Side-chain replacements in a minibinder against a bacterial transcriptional regulator

The target is a bacterial transcriptional regulator with this sequence: MPEISRFFGIIITINYNDHNPPHFHVRYGNQKALISIENLSIIEGKLTPRVLGLIVEWAALHQSELQNNWELARQQQPLQKIQPLD

The starting minibinder has this sequence: MVEEIKKELKKKSGGKEIHIAIVARGNKILSIHLFVNADSIKEKDVEELLEVVKEMVKSYIKRGLLSENVEVIKIVDKAGYLHIIVRKKKQ

Predicted structure:
């Protein structure tokens, strides 16, 4: 599970050869979810509104980098770290 | 600017419990995201909220804070949030 960013206790990963639609995985303690890269909405799991808000703020700033990492993963290429939310 | 926009949206949303994420760079809004529990809002109130959002988008465009090439999208996600998105149109 390649970690591509981490901030405020939130861990962001993108898995190789994962199914469509393009998405990233998030974890914060016991909270886990899959987030659509296109819409930044939850496609599986649950997050509190505060955690979701932080993830959405970060993801919207880095949406093209998330899309690039998705494509890299599908091509079995190393993923690139993305700057954390500060 | 961001905190002012959040306060304005909450005020104009009629006191609904709305969670707002705003992405900005400098004096420009890149996107606005509103989340509300879909169970806590009726269909009439959803349409009213969308109208509020659309009017504020027009205001922000006139003030040079938001690009003219934006869309407003409504999604009910798999966790049960009504998710309203203001973002640049593709293409």
């Amino acid at each position: 599970m390649p970690e591509i960013s981490r901030f405020f206790g939130i861990i962001i990963t993108i898995n190789y050869n994962d199914h469509n639609p393009p998405h990233f995985h998030v974890r914060y303690g016991n909270q886990k979810a899959l987030i659509s890269i296109e819409n930044l909405s939850i496609i599986e799991g649950k997050l509190t509104p505060r955690v979701l808000g932080l993830i959405v703020e970060w993801a919207a700033l880095h949406q093209s980098e998330l899309q690039n990492n998705w494509e890299l993963a599908r091509q079995q290429q190393p993923l690139q770290k993305i700057q954390p939310l500060d | 600017m961001v905190e002012e926009i959040k306060k304005e949206l909450k005020k104009k949303s009629g006191g609904k419990e709305i969670h707002i994420a705003i992405v900005a760079r400098g004096n420009k809004i890149l996107s606005i995201h509103l989340f509300v529990n879909a169970d806590s809002i009726k269909e009439k109130d959803v349409e009213e909220l969308l109208e509020v959002v659309k009017e504020m988008v027009k205001s922000y465009i006139k003030r040079g804070l938001l690009s003219e090439n934006v869309e407003v999208i409504k999604i009910v996600d798999k966790a049960g949030y009504l998710h309203i998105i203001v973002r640049k149109k593709k293409q």

All structures and outcomes described here are predictions of a computational model and have not been verified by experiment.

The first mutant carries V23Y, H33E and F35W on the binder's first two strands. In the starting design, Val23 rests against target Glu57, Ala60 and Leu61, His33 against Leu40 and Val56, and Phe35 against Leu52 and Val56. The mutant is a much poorer predicted binder, and the starting design remains the parent sequence. No reliable placement on the target emerges. Two enlarged side chains may crowd the target helix while a carboxylate faces nonpolar residues, but these effects cannot be separated.

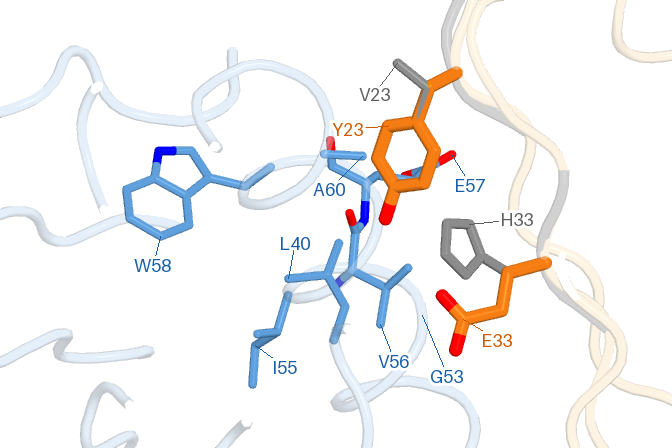
V23Y and H33E overlaid on the parent pose, with old side chains gray, new ones orange and target residues, including Leu40, Val56, Glu57 and Ala60, blue. Throughout, dashed lines are the polar contacts of just the one model drawn; a bond that most other predictions lack is treated as absent in the text.

H83G removes a fourth-strand side chain that touches target Ser41, and K90N replaces a loop lysine that forms a salt bridge with target Glu38. Together they are predicted to impair binding severely. Neither new residue keeps a steady contact with the target. Both losses may matter, and glycine, being flexible, could also destabilize the strand.

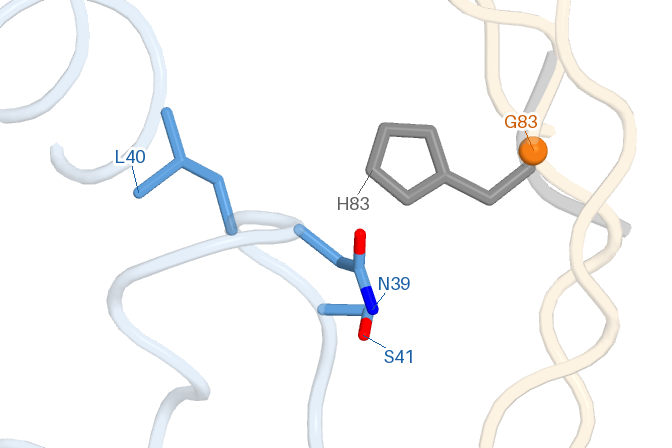
H83G beside target Asn39, Leu40 and Ser41.

The next mutant combines R25V, F35T and A79Y. Binder Arg25, on the first strand, grazes target Leu61, Phe35 lies against Leu52 and Val56, and the loop residue Ala79 meets Ile42. This combination ranks far lower than the parent sequence. Val25 has no stable contact and Thr35 retains only Leu52, although Tyr79 adds target Lys46 and binder His19 gains target Gly53. The added contacts probably do not compensate for uncovering part of the helix's hydrophobic face.

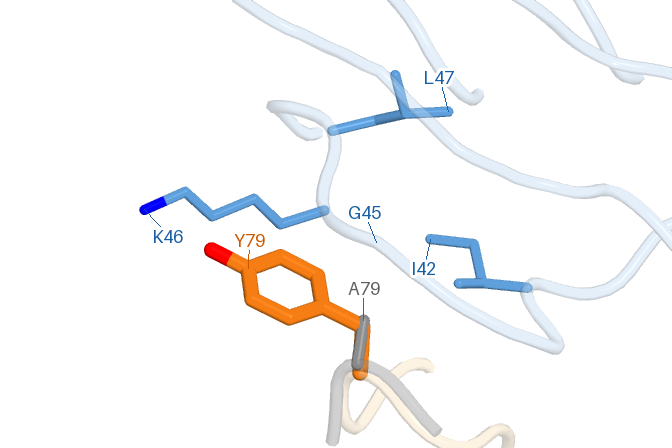
A79Y with target Ile42, Gly45, Lys46 and Leu47.

I22Y changes a first-strand residue at the fringe of target Glu57, while A79I enlarges the alanine beside target Ile42. The pair is predicted to be very damaging. Tyr22 stays as peripheral as the isoleucine, and Ile79 touches both Ile42 and Lys46 of the target. The contacts do not explain the result; strain within the binder's strand or loop is one possibility.

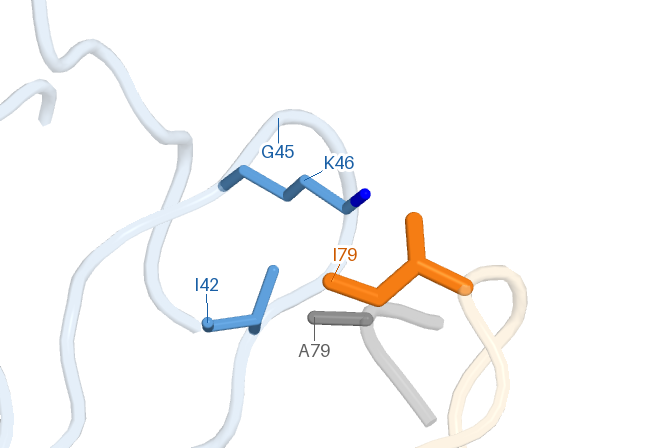
A79I with target Ile42, Gly45 and Lys46.

H33F, I75L and H83W fall on the second, third and fourth strands. His33 contacts target Leu40 and Val56, Ile75 contacts Asn39, and His83 contacts Ser41. This mutant is a better predicted binder and becomes the parent sequence. Phe33 adds target Ala60, Leu75 stays on Asn39, and Trp83 spans Leu40, Ser41, Leu52 and Val56. Elsewhere in the binder, Phe35 gains target Gly53, Asp77 gains Ser41 and a hydrogen bond to the Ile42 backbone, and Val23 loses Leu61. Larger, less polar rings probably cover the target's aliphatic patch better than the histidines do, though no single replacement can be credited.

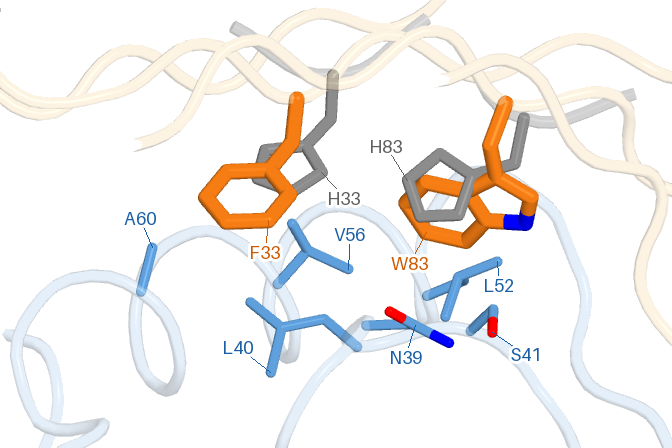
H33F and H83W with target Leu40, Ser41, Leu52, Val56 and Ala60.

Y81Q and R87Y both alter the fourth strand. Tyr81 lies against target Ile42, Pro49 and Leu52 and hydrogen-bonds to the Leu47 backbone. Arg87 forms a salt bridge with target Glu38 and hydrogen-bonds to its backbone and to Asn39. The replacements are predicted to impair binding greatly. Gln81 keeps only Leu52, Tyr87 hardly reaches Glu38, and binder Leu75 loses Asn39. Glutamine presumably lacks the ring's nonpolar breadth, and tyrosine cannot reproduce arginine's charge pairing.

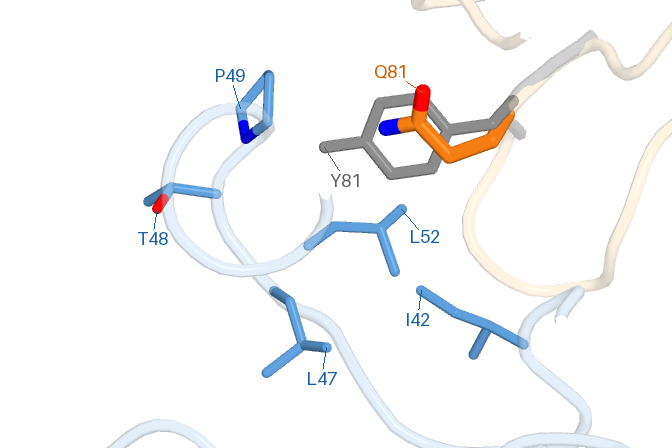
Y81Q with target Ile42, Leu47, Pro49 and Leu52.

Of the residues changed by H19W, N37P and L66M, only His19, on the first strand, steadily touches the target, at Pro49. Asn37 lies on the second strand and Leu66 in a loop. The mutant ranks higher, and all three replacements are carried forward. Trp19 still rests on Pro49, Pro37 just brushes that same residue, and Met66 has no steady contact. A broad indole may stack better against the target proline, although effects of the other replacements on the binder's fold are also possible.

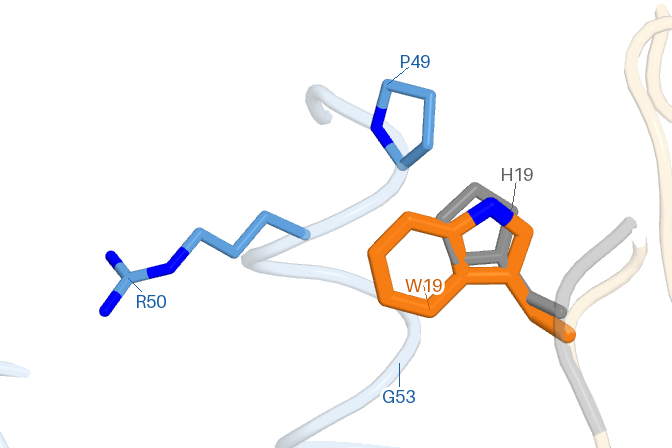
H19W with target Pro49, Arg50 and Gly53.

F35L, D77P and I85H are introduced together. Phe35 now covers target Pro49, Leu52, Gly53 and Val56, the third-strand Asp77 engages Ser41 and Ile42, and the fourth-strand Ile85 touches Asn39. The result is a far poorer predicted binder. Its position on the target is too uncertain for contacts to be assigned. Proline, which lacks a backbone amide hydrogen, may distort the strand, and the loss of the ring at position 35 could add to the cost.

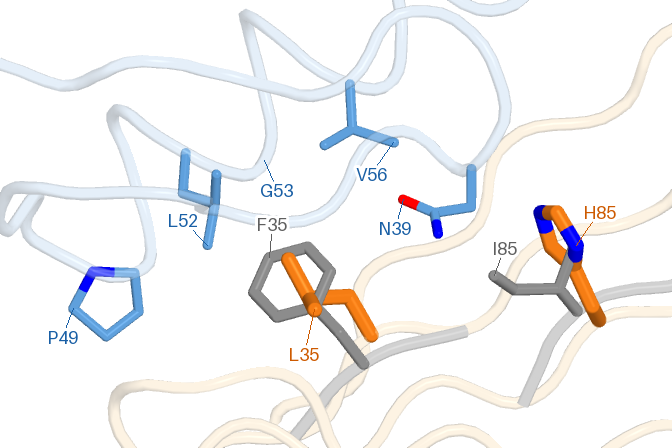
F35L and I85H with target Asn39, Pro49, Leu52 and Val56.

F33I exchanges a ring that contacts target Asn39, Leu40 and Ala60 for a branched chain, and A79W places a large ring where alanine meets Ile42. These changes are predicted to be highly damaging. Ile33 touches Leu40 and Val56, and Trp79 extends along target Ile42 to Gly45, but binder Phe35 loses Pro49, and binder Asp77 loses Ser41 and its hydrogen bond to Ile42. As in the Tyr79 and Ile79 mutants, extra loop contacts accompany a lower rank, suggesting that bulk here disturbs the surrounding fit.

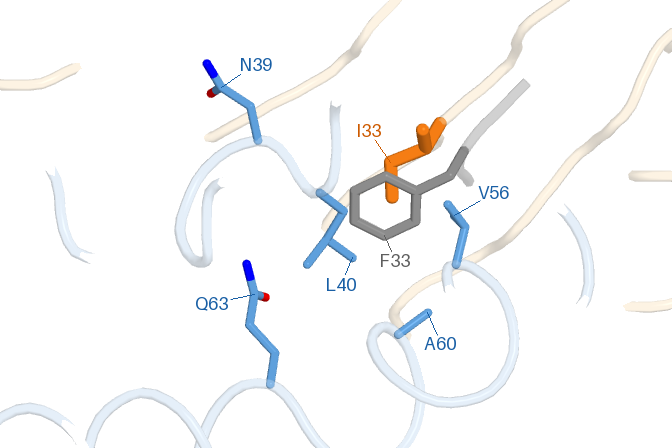
F33I with target Asn39, Leu40, Val56 and Ala60.

S31K, on the second strand, and K42T, in a loop, replace binder residues that have no stable contact with the target. They are predicted to improve binding, and both enter the parent sequence. Lys31 hydrogen-bonds to target Gln63 and to the backbone of Ala60, whereas binder Thr42 remains unengaged. The lysine's reach toward these acceptors on the target helix is the likelier explanation, but it is not tested alone.

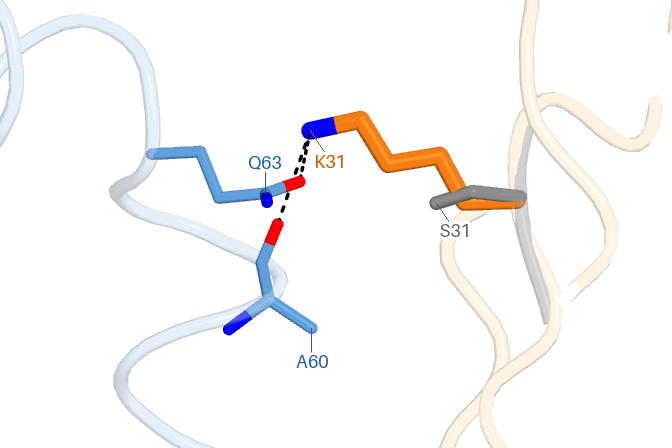
S31K with target Ala60 and Gln63.

Another mutant brings together F35N, I85R and R87L. In the parent sequence, Phe35 sits on target Pro49, Leu52 and Gly53, Ile85 adjoins Asn39, and Arg87 bonds with Glu38 and Asn39. It ranks much lower, and the model finds no dependable bound arrangement. A plausible cause is mismatched chemistry, with a polar amide offered to a nonpolar surface and a leucine to an acidic loop residue.

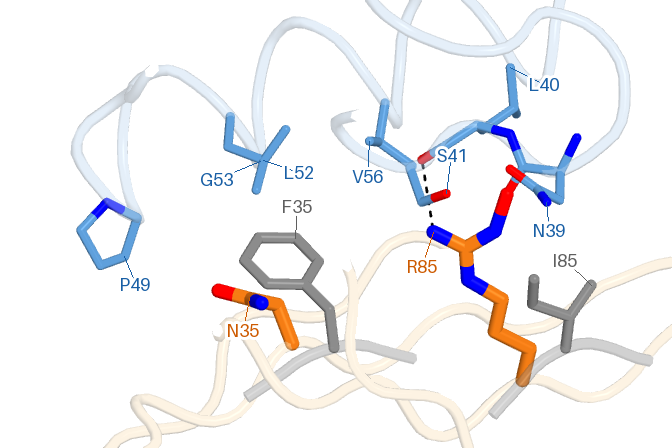
F35N and I85R with target Asn39, Pro49, Leu52 and Gly53.

K31Q, F35I and W83S alter the lysine bonded to target Ala60 and Gln63, the phenylalanine on Pro49, Leu52 and Gly53, and the tryptophan across Leu40, Ser41, Leu52 and Val56. Binding is predicted to be sharply impaired. Gln31 scarcely reaches Gln63, Ile35 touches Leu52 and Val56, and Ser83 has no steady partner. Binder Trp19 gains Gly53, but a salt bridge between binder Lys6 and target Glu57 disappears. Removing both rings probably leaves the hydrophobic center of the site poorly filled.

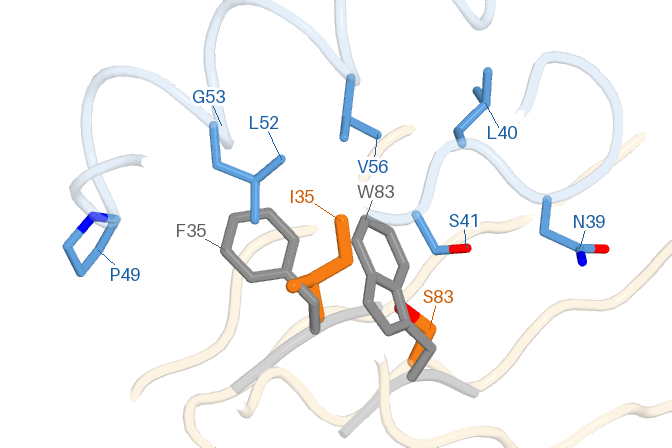
F35I and W83S with target Leu40, Ser41, Pro49, Leu52 and Val56.

K31H, again at the residue bonded to target Ala60 and Gln63, is combined with D77N and K78N. Asp77 contacts target Ser41 and Ile42 and hydrogen-bonds to the latter's backbone, while the loop residue Lys78 pairs backbone to backbone with Ile42 and leans on Ile43. This mutant is a much poorer predicted binder. His31 merely touches Ala60, Asn77 disengages, and Asn78 bonds to the Ile42 backbone without reaching Ile43. Binder Trp83 and Lys90 gain contact with Ile42 and Glu38, respectively, but Ala21 loses target Val56, and Phe35 loses Pro49 and Gly53. Such scattered changes suggest that the binder shifts when these polar anchors are altered.

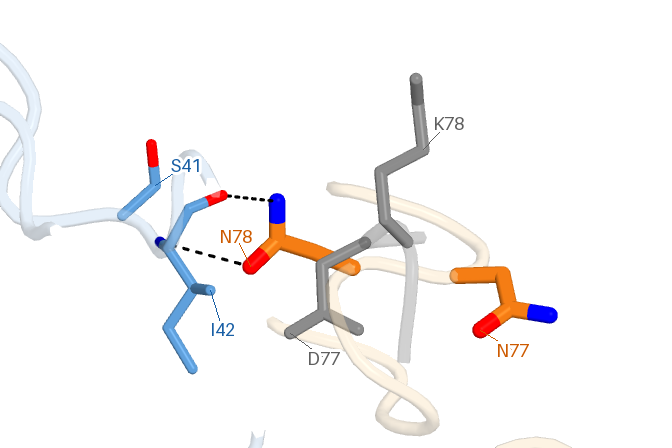
K78N and D77N near target Ser41 and Ile42, with the parent binder overlaid on the mutant's pose.

K31R and F33E are accompanied by V52I in the binder's second helix. Lys31 bonds to target Ala60 and Gln63, Phe33 covers Asn39, Leu40, Val56 and Ala60, and binder Val52 has no steady target contact. The mutant ranks lower than the parent sequence. Arg31 keeps Gln63 but trades the backbone of Ala60 for that of Glu38, and Glu33 retains only Leu40 and Val56. Ile52 stays unengaged, and binder Arg87 no longer packs against Glu38. Placing a charge against aliphatic side chains is a likely cost.

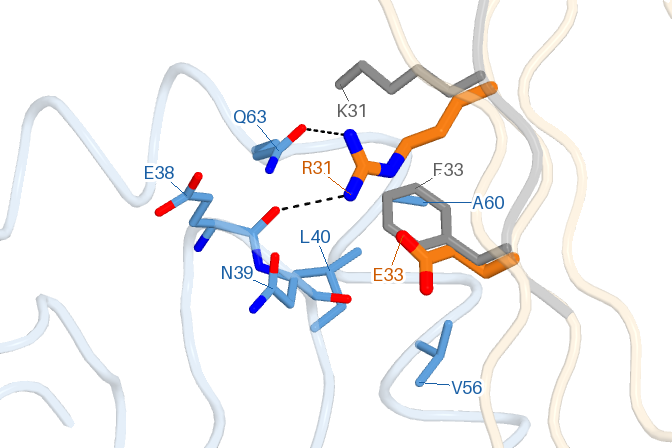
F33E and K31R with target Glu38, Leu40, Val56, Ala60 and Gln63.

I20V and V23M lie on the first strand, where Ile20 only skims target Glu57 and Val23 contacts Ala60 and Leu61. The pair is predicted to be tolerated, ranking about level with the parent sequence, and is not carried forward. Both new residues keep the contacts of the old ones. Position 23 appears to have room for a longer nonpolar chain, without evident benefit.

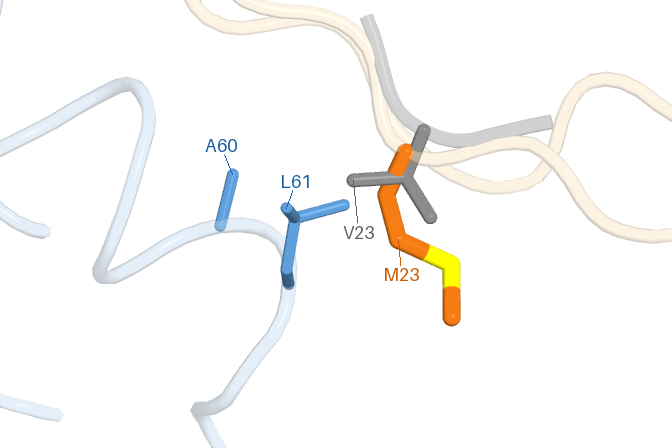
V23M with target Ala60 and Leu61.

K31D reverses the charge facing target Ala60 and Gln63, and F33N puts an amide in place of the ring on Asn39, Leu40, Val56 and Ala60. The combination is predicted to be damaging. Asp31 makes no lasting contact and Asn33 only grazes the ring's former partners, although binder Lys90 gains packing against target Glu38. Both new side chains are probably too short, and aspartate cannot donate the hydrogen bonds that lysine supplies.

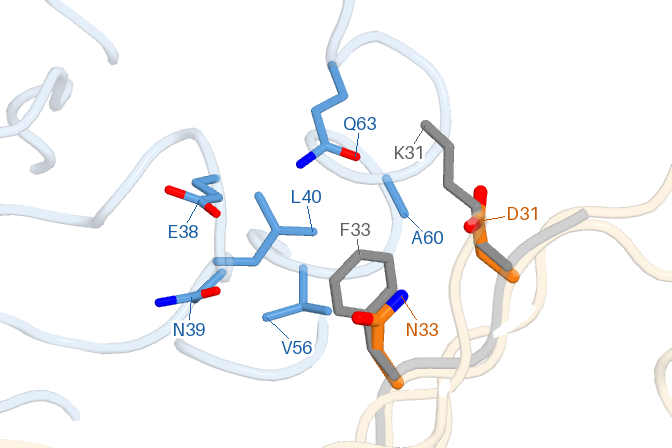
F33N and K31D with target Asn39, Leu40, Val56, Ala60 and Gln63.

V23L and F35I keep both positions hydrophobic, replacing the valine on target Ala60 and Leu61 and the phenylalanine on Pro49, Leu52 and Gly53. The mutant ranks far lower. Leu23 preserves the valine's contacts, but Ile35 holds only Leu52, and binder Ala21 and Arg87 lose packing against target Glu57 and Glu38, respectively. Because methionine appears tolerated at position 23, the missing flat ring at position 35 is the more probable cause.

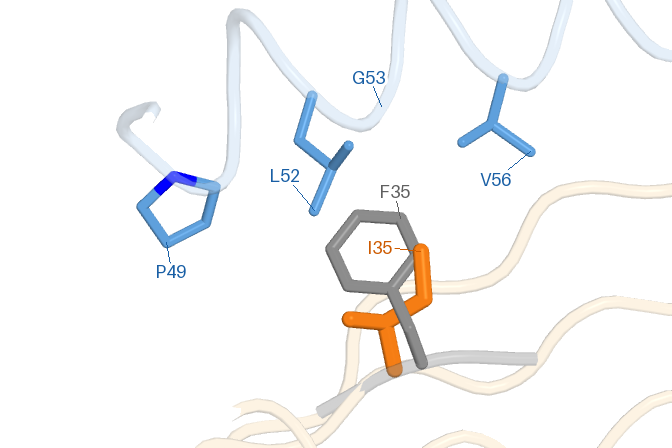
F35I with target Pro49, Leu52, Gly53 and Val56.

The best design overall carries H19W, S31K, H33F, N37P, K42T, L66M, I75L and H83W. It is a far better predicted binder than the starting design, and its interface is modelled with confidence. Its sequence is: MVEEIKKELKKKSGGKEIWIAIVARGNKILKIFLFVPADSITEKDVEELLEVVKEMVKSYIKRGLMSENVEVIKLVDKAGYLWIIVRKKKQ

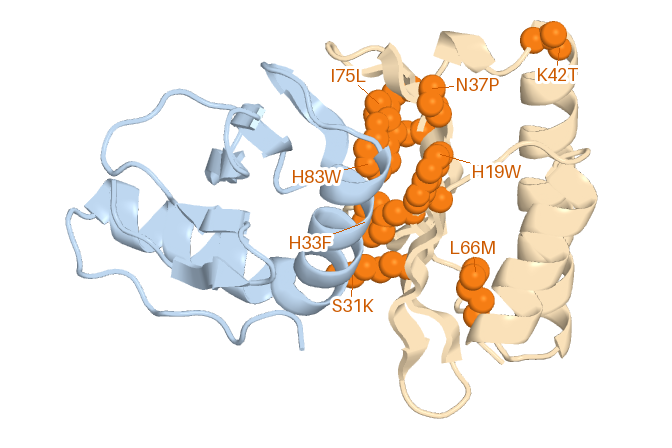
The whole final complex, with the target pale blue, the binder pale orange and side chains that differ from the start as orange spheres.

The predictions favor a binder whose strands present aromatic side chains to the target's nonpolar surface at Leu40, Ile42, Pro49, Leu52 and Val56. Binder Phe33, Phe35, Tyr81 and Trp83 form this core, flanked by Trp19 on target Pro49 and by the nonpolar Ala21 and Val23 along the target helix. Around it, they favor polar groups with specific target partners: Lys31 with Ala60 and Gln63, Asp77 and the Lys78 backbone with the Ile42 backbone, Arg87 with Glu38 and Asn39, and Lys6 and Lys90 with Glu57 and Glu38, respectively.

Because every mutant carries several replacements, preferences at individual positions remain inferences. With that caveat, the predictions favor keeping phenylalanine at binder position 35, even over other hydrophobic residues, and a small side chain at 79. They disfavor small residues at 83, polar or acidic ones at 33, proline at 77, and the removal of hydrogen-bond donors that reach the target backbone from 31, 81 and 87.